The starting design is a nanobody of 116 residues that sits against a patch of helices and loops on a TnsD family Tn7-like transposition protein from Pseudomonadota. The target sequence may represent a single domain of that protein.

Target: MRSIFRARLQPNEDTLDIIKREQYREQWQQLVLENGIKVSRSIRNGGAIYASLYRYDYQWLQSFNSEHQIIQQAPETRVEWPQRDRVYVKLLLRILHQSKDDLSTPRHSANWYLMQLPQHSTIEHNLNKLPLVKQFLMKYVESITEYQLRRVCVAVESLSLDNQQLHLWRVFRLAGLSKERITPDAAKILKLSGIFKTDDSKN

Starting design: QVQLVESGGGLVRTGGSLRLSCAASGSISGPNSMKWYRQAPGLQREWIATIYDDDVTSYASSVEGRFTGSRENEETVYLYLNNLEPEDTAVYYCEVLLILEGESYWGQGTQVTVSS

Computed backbone of the complex, before any changes:
Amino acid sequence: MRSIFRARLQPNEDTLDIIKREQYREQWQQLVLENGIKVSRSIRNGGAIYASLYRYDYQWLQSFNSEHQIIQQAPETRVEWPQRDRVYVKLLLRILHQSKDDLSTPRHSANWYLMQLPQHSTIEHNLNKLPLVKQFLMKYVESITEYQLRRVCVAVESLSLDNQQLHLWRVFRLAGLSKERITPDAAKILKLSGIFKTDDSKN
Amino acid sequence: QVQLVESGGGLVRTGGSLRLSCAASGSISGPNSMKWYRQAPGLQREWIATIYDDDVTSYASSVEGRFTGSRENEETVYLYLNNLEPEDTAVYYCEVLLILEGESYWGQGTQVTVSS
């Protein structure tokens, strides 16, 4: 019902707006990475996402599915874990390189890295078979403390560019932090830096 | 070593709701995923939800829309079970996967029974 009915709809030259198109692409990628192409069409909103992409973004959908069908049709009996390991770490290094200067990203958690790879769920439980991926994650995964400090650095830069004083409450607001959410290590580092003002009446 | 304790199970009528909790004792540091499973009598253990280390969640199709997982803090997650049906009757288990160590720890389970 779902795929056959939606496959009968002709692709429409009237466009999906760019924002919605990118949202559907991201949602489809996430579903496929977690469940594979076949299952993703039948779970949650997968059928609706597929139908929208089929109708409005057909070339991307077919190219993505073809590429990921090859990866998923290389089952564990054909593609050895060392080969997967090398492919995955190359993808992760590309992700790292492309994101290194963008301080606005979400925390670079293990999930953040892995969800961008094909067959994400099989990677998580098989990391012992993927030593290069494991070493990458050990080195580059951003801890909560590291993320909070990155957010603080962005806030400090913003305040300094506006010639504003580094009041701690203002930095926390810009960084999206609170005393309840900041880790003890981040709080200690901020205190030891000595650059923040803490005795201030709020306006 | 991580010990997990599930709680919040019980008897509820069809259409009812429960909140399960899974609490870790001991320090969890580094990337982890916390996952919920259930096992009905005579059936295989079934994955139902994952709460990832960045609090993203995913669900099995059998429970999506009715169950919601959330992380309270680094040591505790919840699973909200809504609109329960008799087929949801099972022992519910929590797993923590320490991603870099490749180690899993399991709780003893909590019984959920849904009466018609």

All structures here are computed, and every statement about binding rests on a prediction of the interface rather than a measurement. Residues are numbered sequentially along each chain, not by an antibody scheme.

In the binder's CDR1, Pro31 rests on target Ala110, while Ser33 and Lys35 meet target Glu124 through a hydrogen bond and a salt bridge, respectively. In CDR2, Tyr52, Asp53 and Asp54 gather around the target stretch from Arg107 to Asn111. In CDR3, Leu97 lies against target Glu124 and His125, and Ile99 against Glu124. Leu100 reaches target Leu137 and Met138, with a backbone hydrogen bond to Lys134. Each round modifies the best design so far, called the parent, and every replacement is in the binder.

Round 1 changes serine 33, which hydrogen-bonds to target Glu124, to asparagine. The variant is expected to be a stronger binder and becomes the parent. Asn33 keeps the bond, and the pose shifts so that Asp53 settles onto target Ala110 while Ile99 eases away from Glu124. The longer amide may satisfy the same carboxylate from a position that suits CDR2 better.

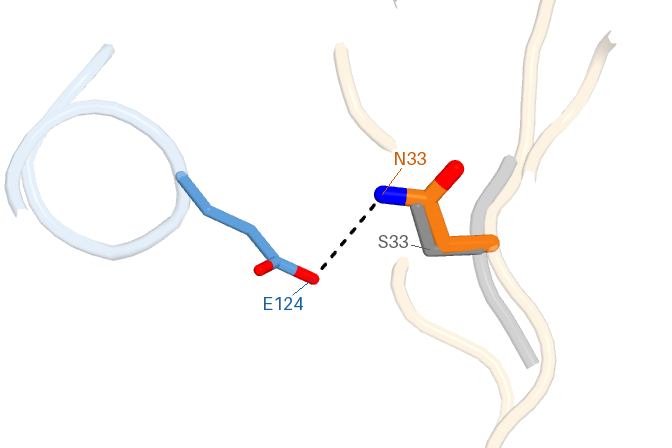
Serine 33 to asparagine beside target Glu124, with the old side chain in gray, the new one in orange and the target's residues in blue. Only one of the repeated predictions is pictured each time, with dashes for its possible hydrogen bonds; a bond that most other predictions lack is treated as absent in the text.

Round 2 takes valine 56, which only grazes target Asn111, to lysine. Predicted binding is about the same, and the parent stays. Lys56 is equally peripheral, which probably explains why the added charge matters so little.

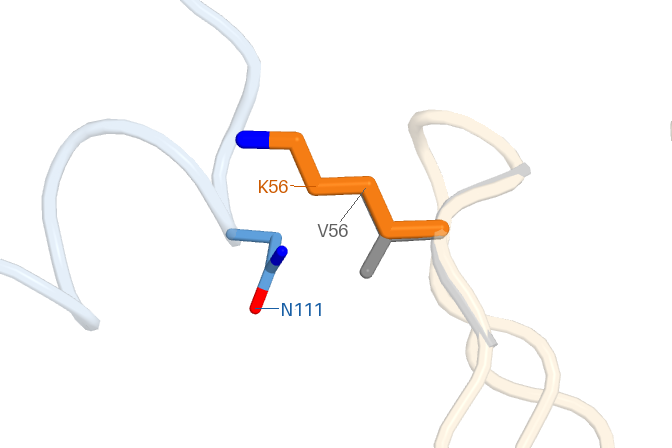
Valine 56 to lysine near target Asn111, with the old binder superimposed on the new pose.

In round 3, leucine 97, now resting on target Glu124, is changed to phenylalanine. A comparable binder is expected, so the replacement is not kept. The ring covers target Glu124 and His125, but the pose shifts and Lys35 loses its salt bridge. The gain and the loss may cancel.

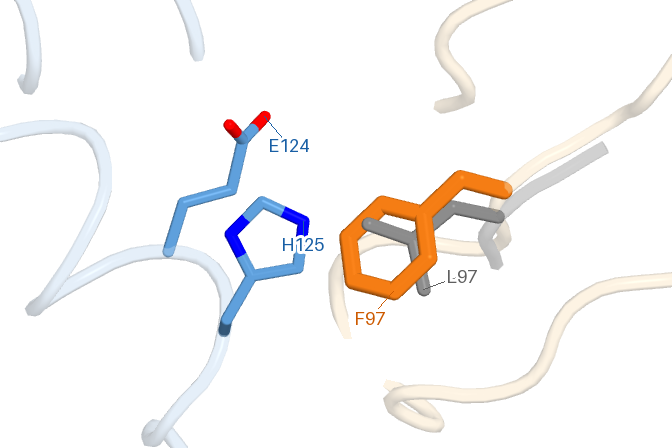
Leucine 97 to phenylalanine beside target Glu124 and His125.

Round 4 changes aspartate 53 to glutamate. The aspartate makes a backbone hydrogen bond to target Arg107, bonds to the main chain of Ala110 and Asn111, and lies against Ala110. The result is expected to be a much weaker binder and is set aside. Glu53 keeps the bonds to the target's main chain, but exchanges Arg107 for Ser109 and leans on Asn111. Binder Trp47 meets target Gln30, while Pro31 leaves target Ala110 and Leu100 leaves Met138. In this setting, the extra methylene seems to push the binder off its nonpolar contacts.

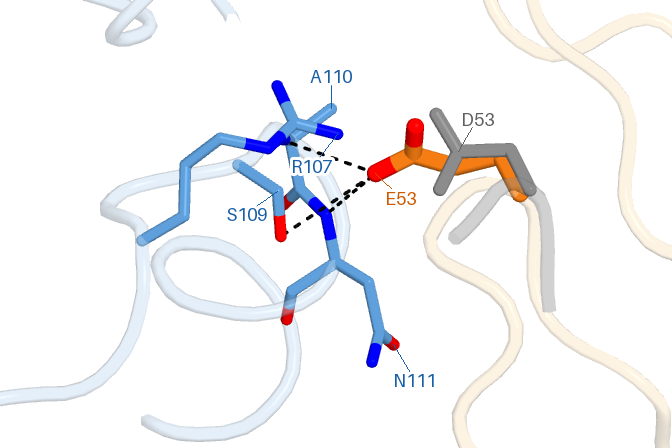
Aspartate 53 to glutamate among target Arg107, Ser109, Ala110 and Asn111, with the old binder superimposed on the new pose.

Round 5 converts tyrosine 52, which lies against target Asn111, to leucine. A far weaker binder is expected, and the parent is retained. The complex can no longer be placed reliably, so there are no new contacts to read. A flat aromatic ring may cover the asparagine amide in a way that a branched aliphatic chain cannot.

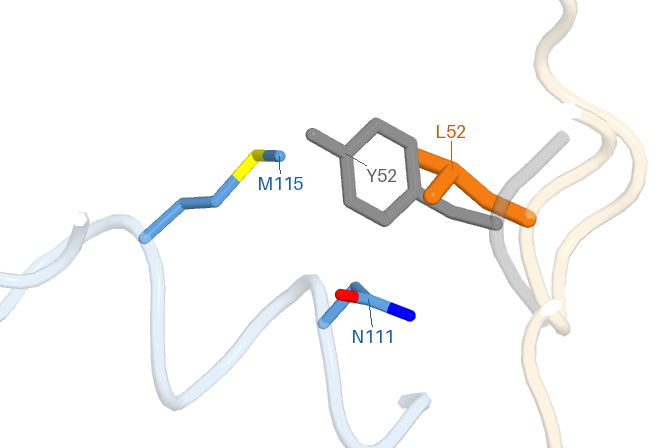
Tyrosine 52 to leucine near target Asn111 and Met115.

Round 6 combines proline 31 to phenylalanine, valine 56 to proline and glutamate 101 to serine. Pro31 sits on target Ala110, whereas Val56 and Glu101 just brush target Asn111 and Asn128, respectively. The combination is expected to bind much more weakly and is dropped. Its pose is uncertain. Bulk at position 31 or backbone strain from Pro56 could be responsible, but the effects cannot be separated.

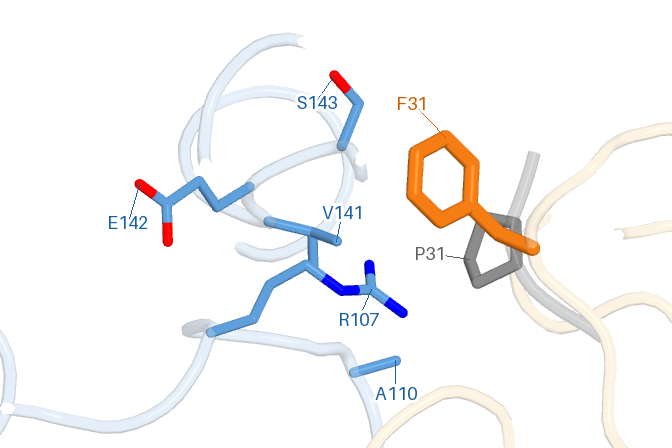
Proline 31 to phenylalanine near target Arg107, Ala110 and Val141, with the variant overlaid on the parent's pose.

Round 7 changes asparagine 33 to arginine, lysine 35 to asparagine and valine 56 to lysine. The first two residues hold target Glu124, and the third skirts Asn111. This variant is expected to be a far weaker binder and is not pursued. No dependable pose emerges. Since Lys56 alone makes little difference, suspicion falls on positions 33 and 35, where moving the positive charge may spoil the geometry around the target carboxylate.

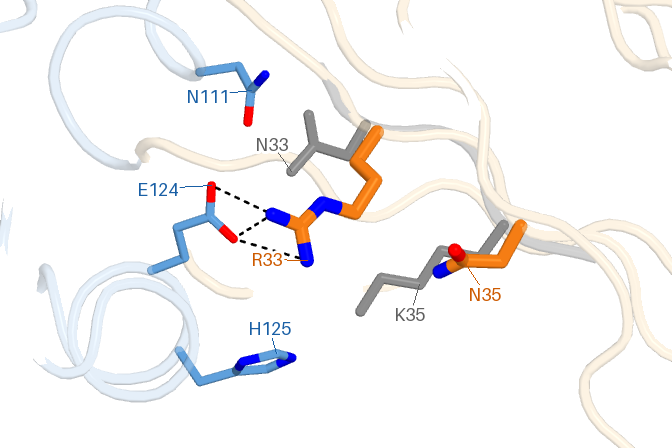
Asparagine 33 to arginine and lysine 35 to asparagine, with target Asn111, Glu124 and His125.

Round 8 pairs proline 31 to methionine with aspartate 53 to glutamate. Both old residues touch target Ala110, and the aspartate also bonds to Arg107 and Asn111. Expected binding is essentially unchanged, and the parent stands. In a different pose, Met31 spans target Ala110 and Val141, while Glu53 forms a salt bridge with Arg107, bonds to Ser109 and retains the bonds to the target's main chain. Comparison with round 4 suggests that the flexible methionine accommodates the longer acid.

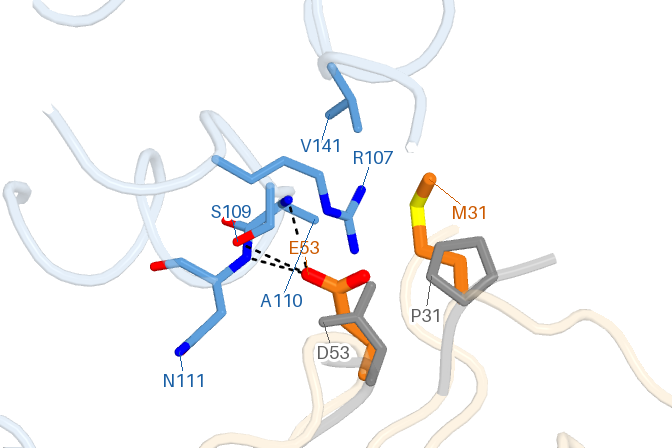
Aspartate 53 to glutamate and proline 31 to methionine near target Arg107, Ala110 and Val141, with the old binder superimposed on the new pose.

Round 9 changes tyrosine 52 to arginine and glutamate 101 to arginine. The tyrosine covers target Asn111, and the glutamate scarcely reaches Asn128. The prediction is for a much weaker binder with no settled pose, and neither replacement is kept. Loss of the ring would agree with round 5, although the charge reversal at position 101 may contribute.

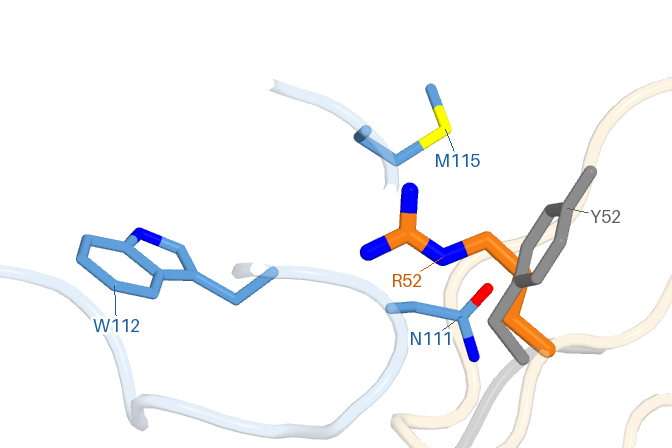
Tyrosine 52 to arginine beside target Asn111, Trp112 and Met115.

Round 10 takes aspartate 54 to tryptophan, leucine 97 to phenylalanine and glycine 102 to aspartate. Asp54 lies against and hydrogen-bonds to target Ser109 and Asn111, Leu97 contacts Glu124, and Gly102 grazes Asn128. Binding is expected to be far weaker, so the parent remains. The variant cannot be positioned with confidence. A bulky indole in place of a small hydrogen-bonding acid is a plausible cause, though it is not tested alone.

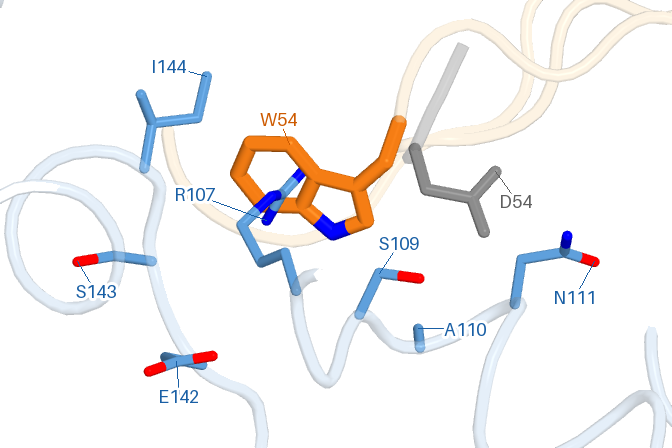
Aspartate 54 to tryptophan near target Arg107, Ser109 and Asn111, with the variant overlaid on the parent's pose.

Round 11 joins proline 31 to methionine, aspartate 53 to glutamate and leucine 97 to isoleucine. The first two residues sit at target Ala110 and its neighbours, and the third at Glu124. This design is expected to be a stronger binder, and all three replacements pass into the new parent. Met31 and Glu53 rest on target Ala110, with Glu53 bonding to Ser109 and the adjacent main chain. Ile97 covers target Glu124 and His125, binder Glu95 gains a hydrogen bond to His125, and Leu100 closes against target Lys134. Only Ile97 distinguishes this variant from that of round 8, so its branching near the backbone appears to seat CDR3 better in this background.

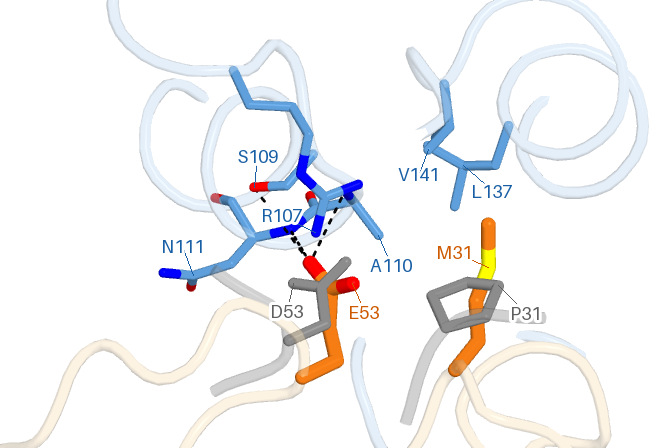
Aspartate 53 to glutamate and proline 31 to methionine, with target residues including Ser109, Ala110, Asn111 and Val141.

Round 12 changes valine 56 to glutamine, leucine 100 to tyrosine and glycine 102 to valine. Val56 is at the edge of target Asn111, Leu100 nestles against Lys134 and Met138, and Gly102 skims the target from Glu124 to Asn128. A much weaker binder is expected, and the variant is discarded. Without a trustworthy pose the cause is unclear, but either larger CDR3 residue could crowd the target surface.

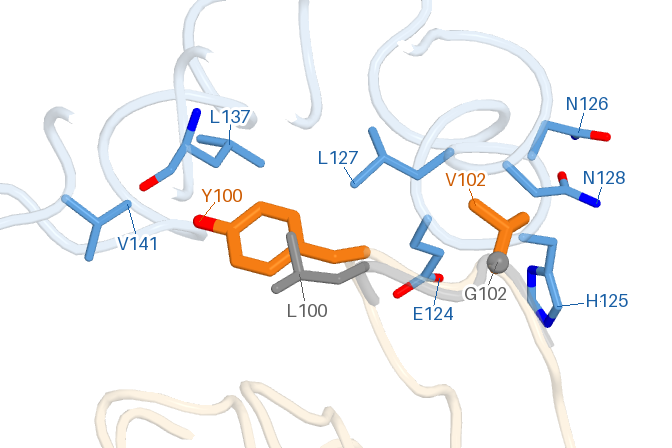
Leucine 100 to tyrosine and glycine 102 to valine near target Glu124 through Asn128, Leu137 and Val141, with the variant overlaid on the parent's pose.

Round 13 converts glutamate 95 to leucine and returns isoleucine 97 to leucine. Glu95 hydrogen-bonds to target His125, and Ile97 touches both that histidine and Glu124. The pair is expected to give a weaker binder and is not carried forward. Leu97 keeps the same partners, but Leu95 finds no lasting contact. As the pose shifts, Lys35 picks up a bond to target His125 and Glu53 loses its bond to Ser109. Both the missing carboxylate and the reversal at position 97 may share the cost.

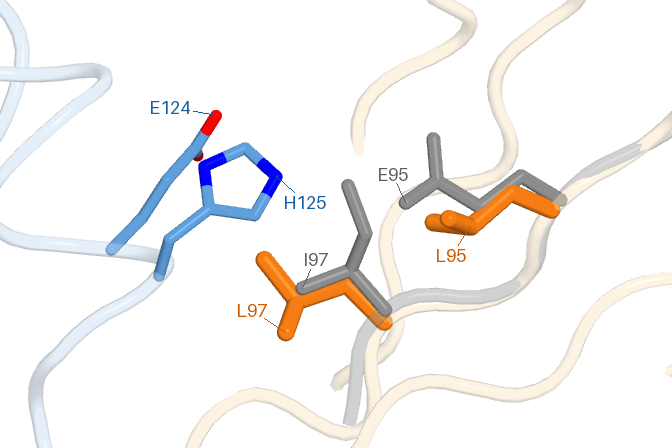
Isoleucine 97 to leucine and glutamate 95 to leucine beside target Glu124 and His125.

Round 14 changes tyrosine 52 to phenylalanine and valine 56 to lysine. Both face target Asn111, the tyrosine closely and the valine marginally. A stronger binder is expected, and it becomes the parent. The pose shifts, yet each new residue meets Asn111 much as before, so the contacts do not explain the gain. The tyrosine hydroxyl appears dispensable. Lys56 makes little difference in round 2, but that is on another parent, and neither replacement can take sole credit here.

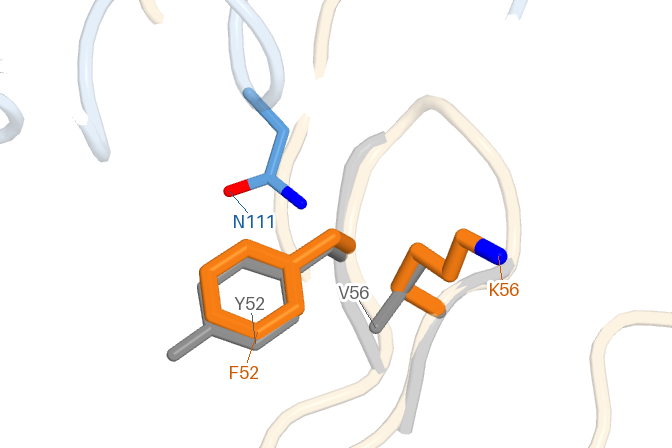
Tyrosine 52 to phenylalanine and valine 56 to lysine around target Asn111.

Round 15 combines phenylalanine 52 to serine, aspartate 54 to asparagine and glycine 102 to alanine. Phe52 and Asp54 lie against target Asn111, Asp54 also bonds to Ser109, and Gly102 passes lightly over the region around His125. The variant is expected to be a far weaker binder and is left behind. It has no reliable pose. Removing the ring fits the earlier pattern, although the lost charge or the added methyl could also matter.

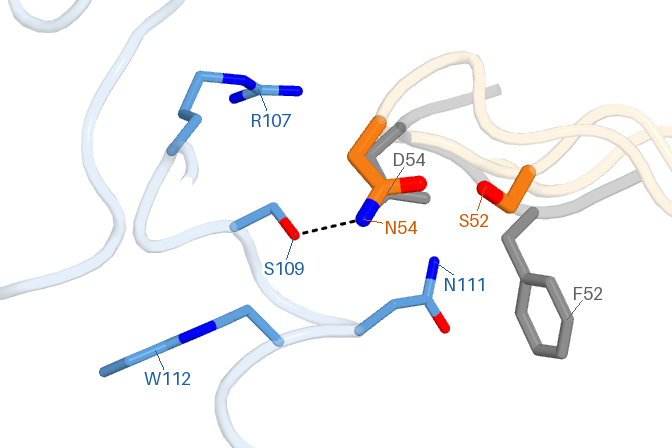
Aspartate 54 to asparagine and phenylalanine 52 to serine, with target Arg107, Ser109, Asn111 and Trp112.

Round 16 takes methionine 31 to alanine, phenylalanine 52 to leucine and glutamate 95 to glutamine. On the target, Met31 contacts Ala110 and Val141, Phe52 covers Asn111, and Glu95 bonds to His125. Predicted binding is much weaker, and the parent is unchanged. The binder's placement is again unresolved. Leu52 might suffice, given round 5, but shortening Met31 may also remove the support that Glu53 seems to need.

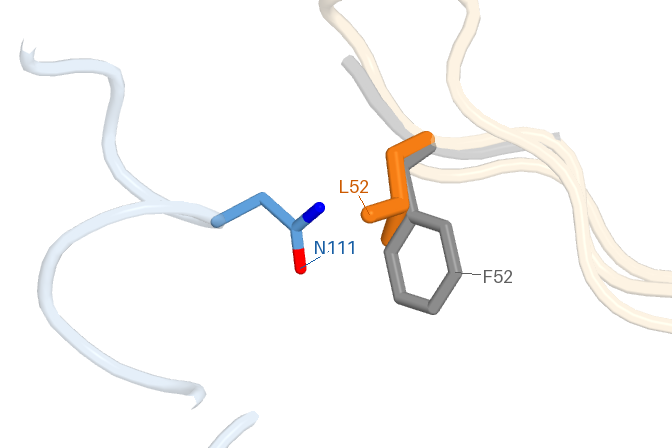
Phenylalanine 52 to leucine at target Asn111, with the variant overlaid on the parent's pose.

Round 17 changes isoleucine 99, in only glancing contact with target Glu124 and Leu127, to threonine. It is expected to yield a much weaker binder and is not adopted. No clear pose is found, and such slight contacts do not account for so large an effect. Ile99 may instead help CDR3 hold its shape through nonpolar packing.

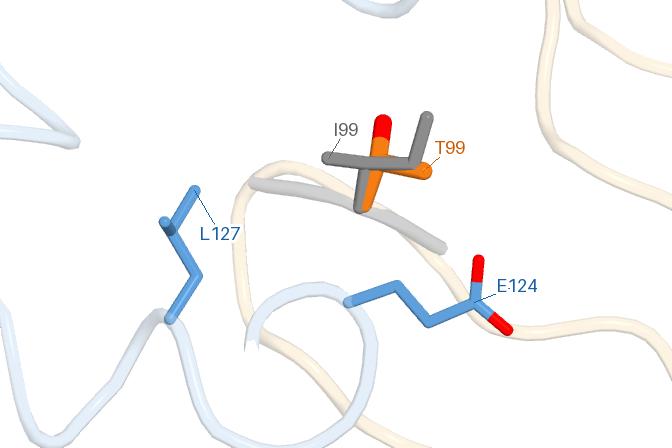
Isoleucine 99 to threonine near target Glu124 and Leu127, with the variant overlaid on the parent's pose.

The best design overall is that of round 14, which differs from the start by Met31, Asn33, Phe52, Glu53, Lys56 and Ile97. Its interface is modelled with confidence, and it is expected to be a far stronger binder than the starting design.

Final design: QVQLVESGGGLVRTGGSLRLSCAASGSISGMNNMKWYRQAPGLQREWIATIFEDDKTSYASSVEGRFTGSRENEETVYLYLNNLEPEDTAVYYCEVILILEGESYWGQGTQVTVSS

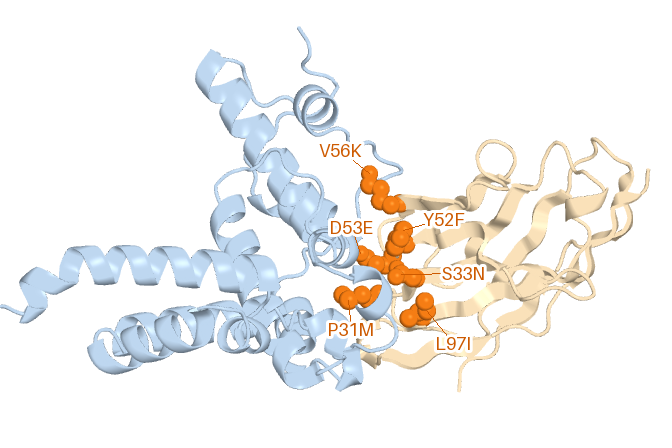
The whole final complex, with the target in pale blue, the binder in pale orange and the side chains that differ from the start as orange spheres.

Around target Arg107 to Asn111, the predictions favor an aromatic ring at binder position 52 and acids at 53 and 54, which together supply hydrogen bonds to Ser109 and the main chain and a charge partner for Arg107. Glutamate at 53 is favored only alongside methionine at 31, which reaches target Ala110 and Val141. At target Glu124 and His125, the preferred partners are the polar Asn33, Lys35 and Glu95, with isoleucine at 97 for packing. A leucine at 100 meets the target helix bearing Lys134 and Met138, while the peripheral position 56 accepts valine or lysine.

The predictions argue against removing the ring at 52, lengthening the acid at 53 on its own, or putting threonine in place of Ile99. Less certainly, because these replacements come in groups, they also disfavor rearranging the partners of target Glu124, removing the acid at 95, and adding bulk at binder positions 54, 100 or 102.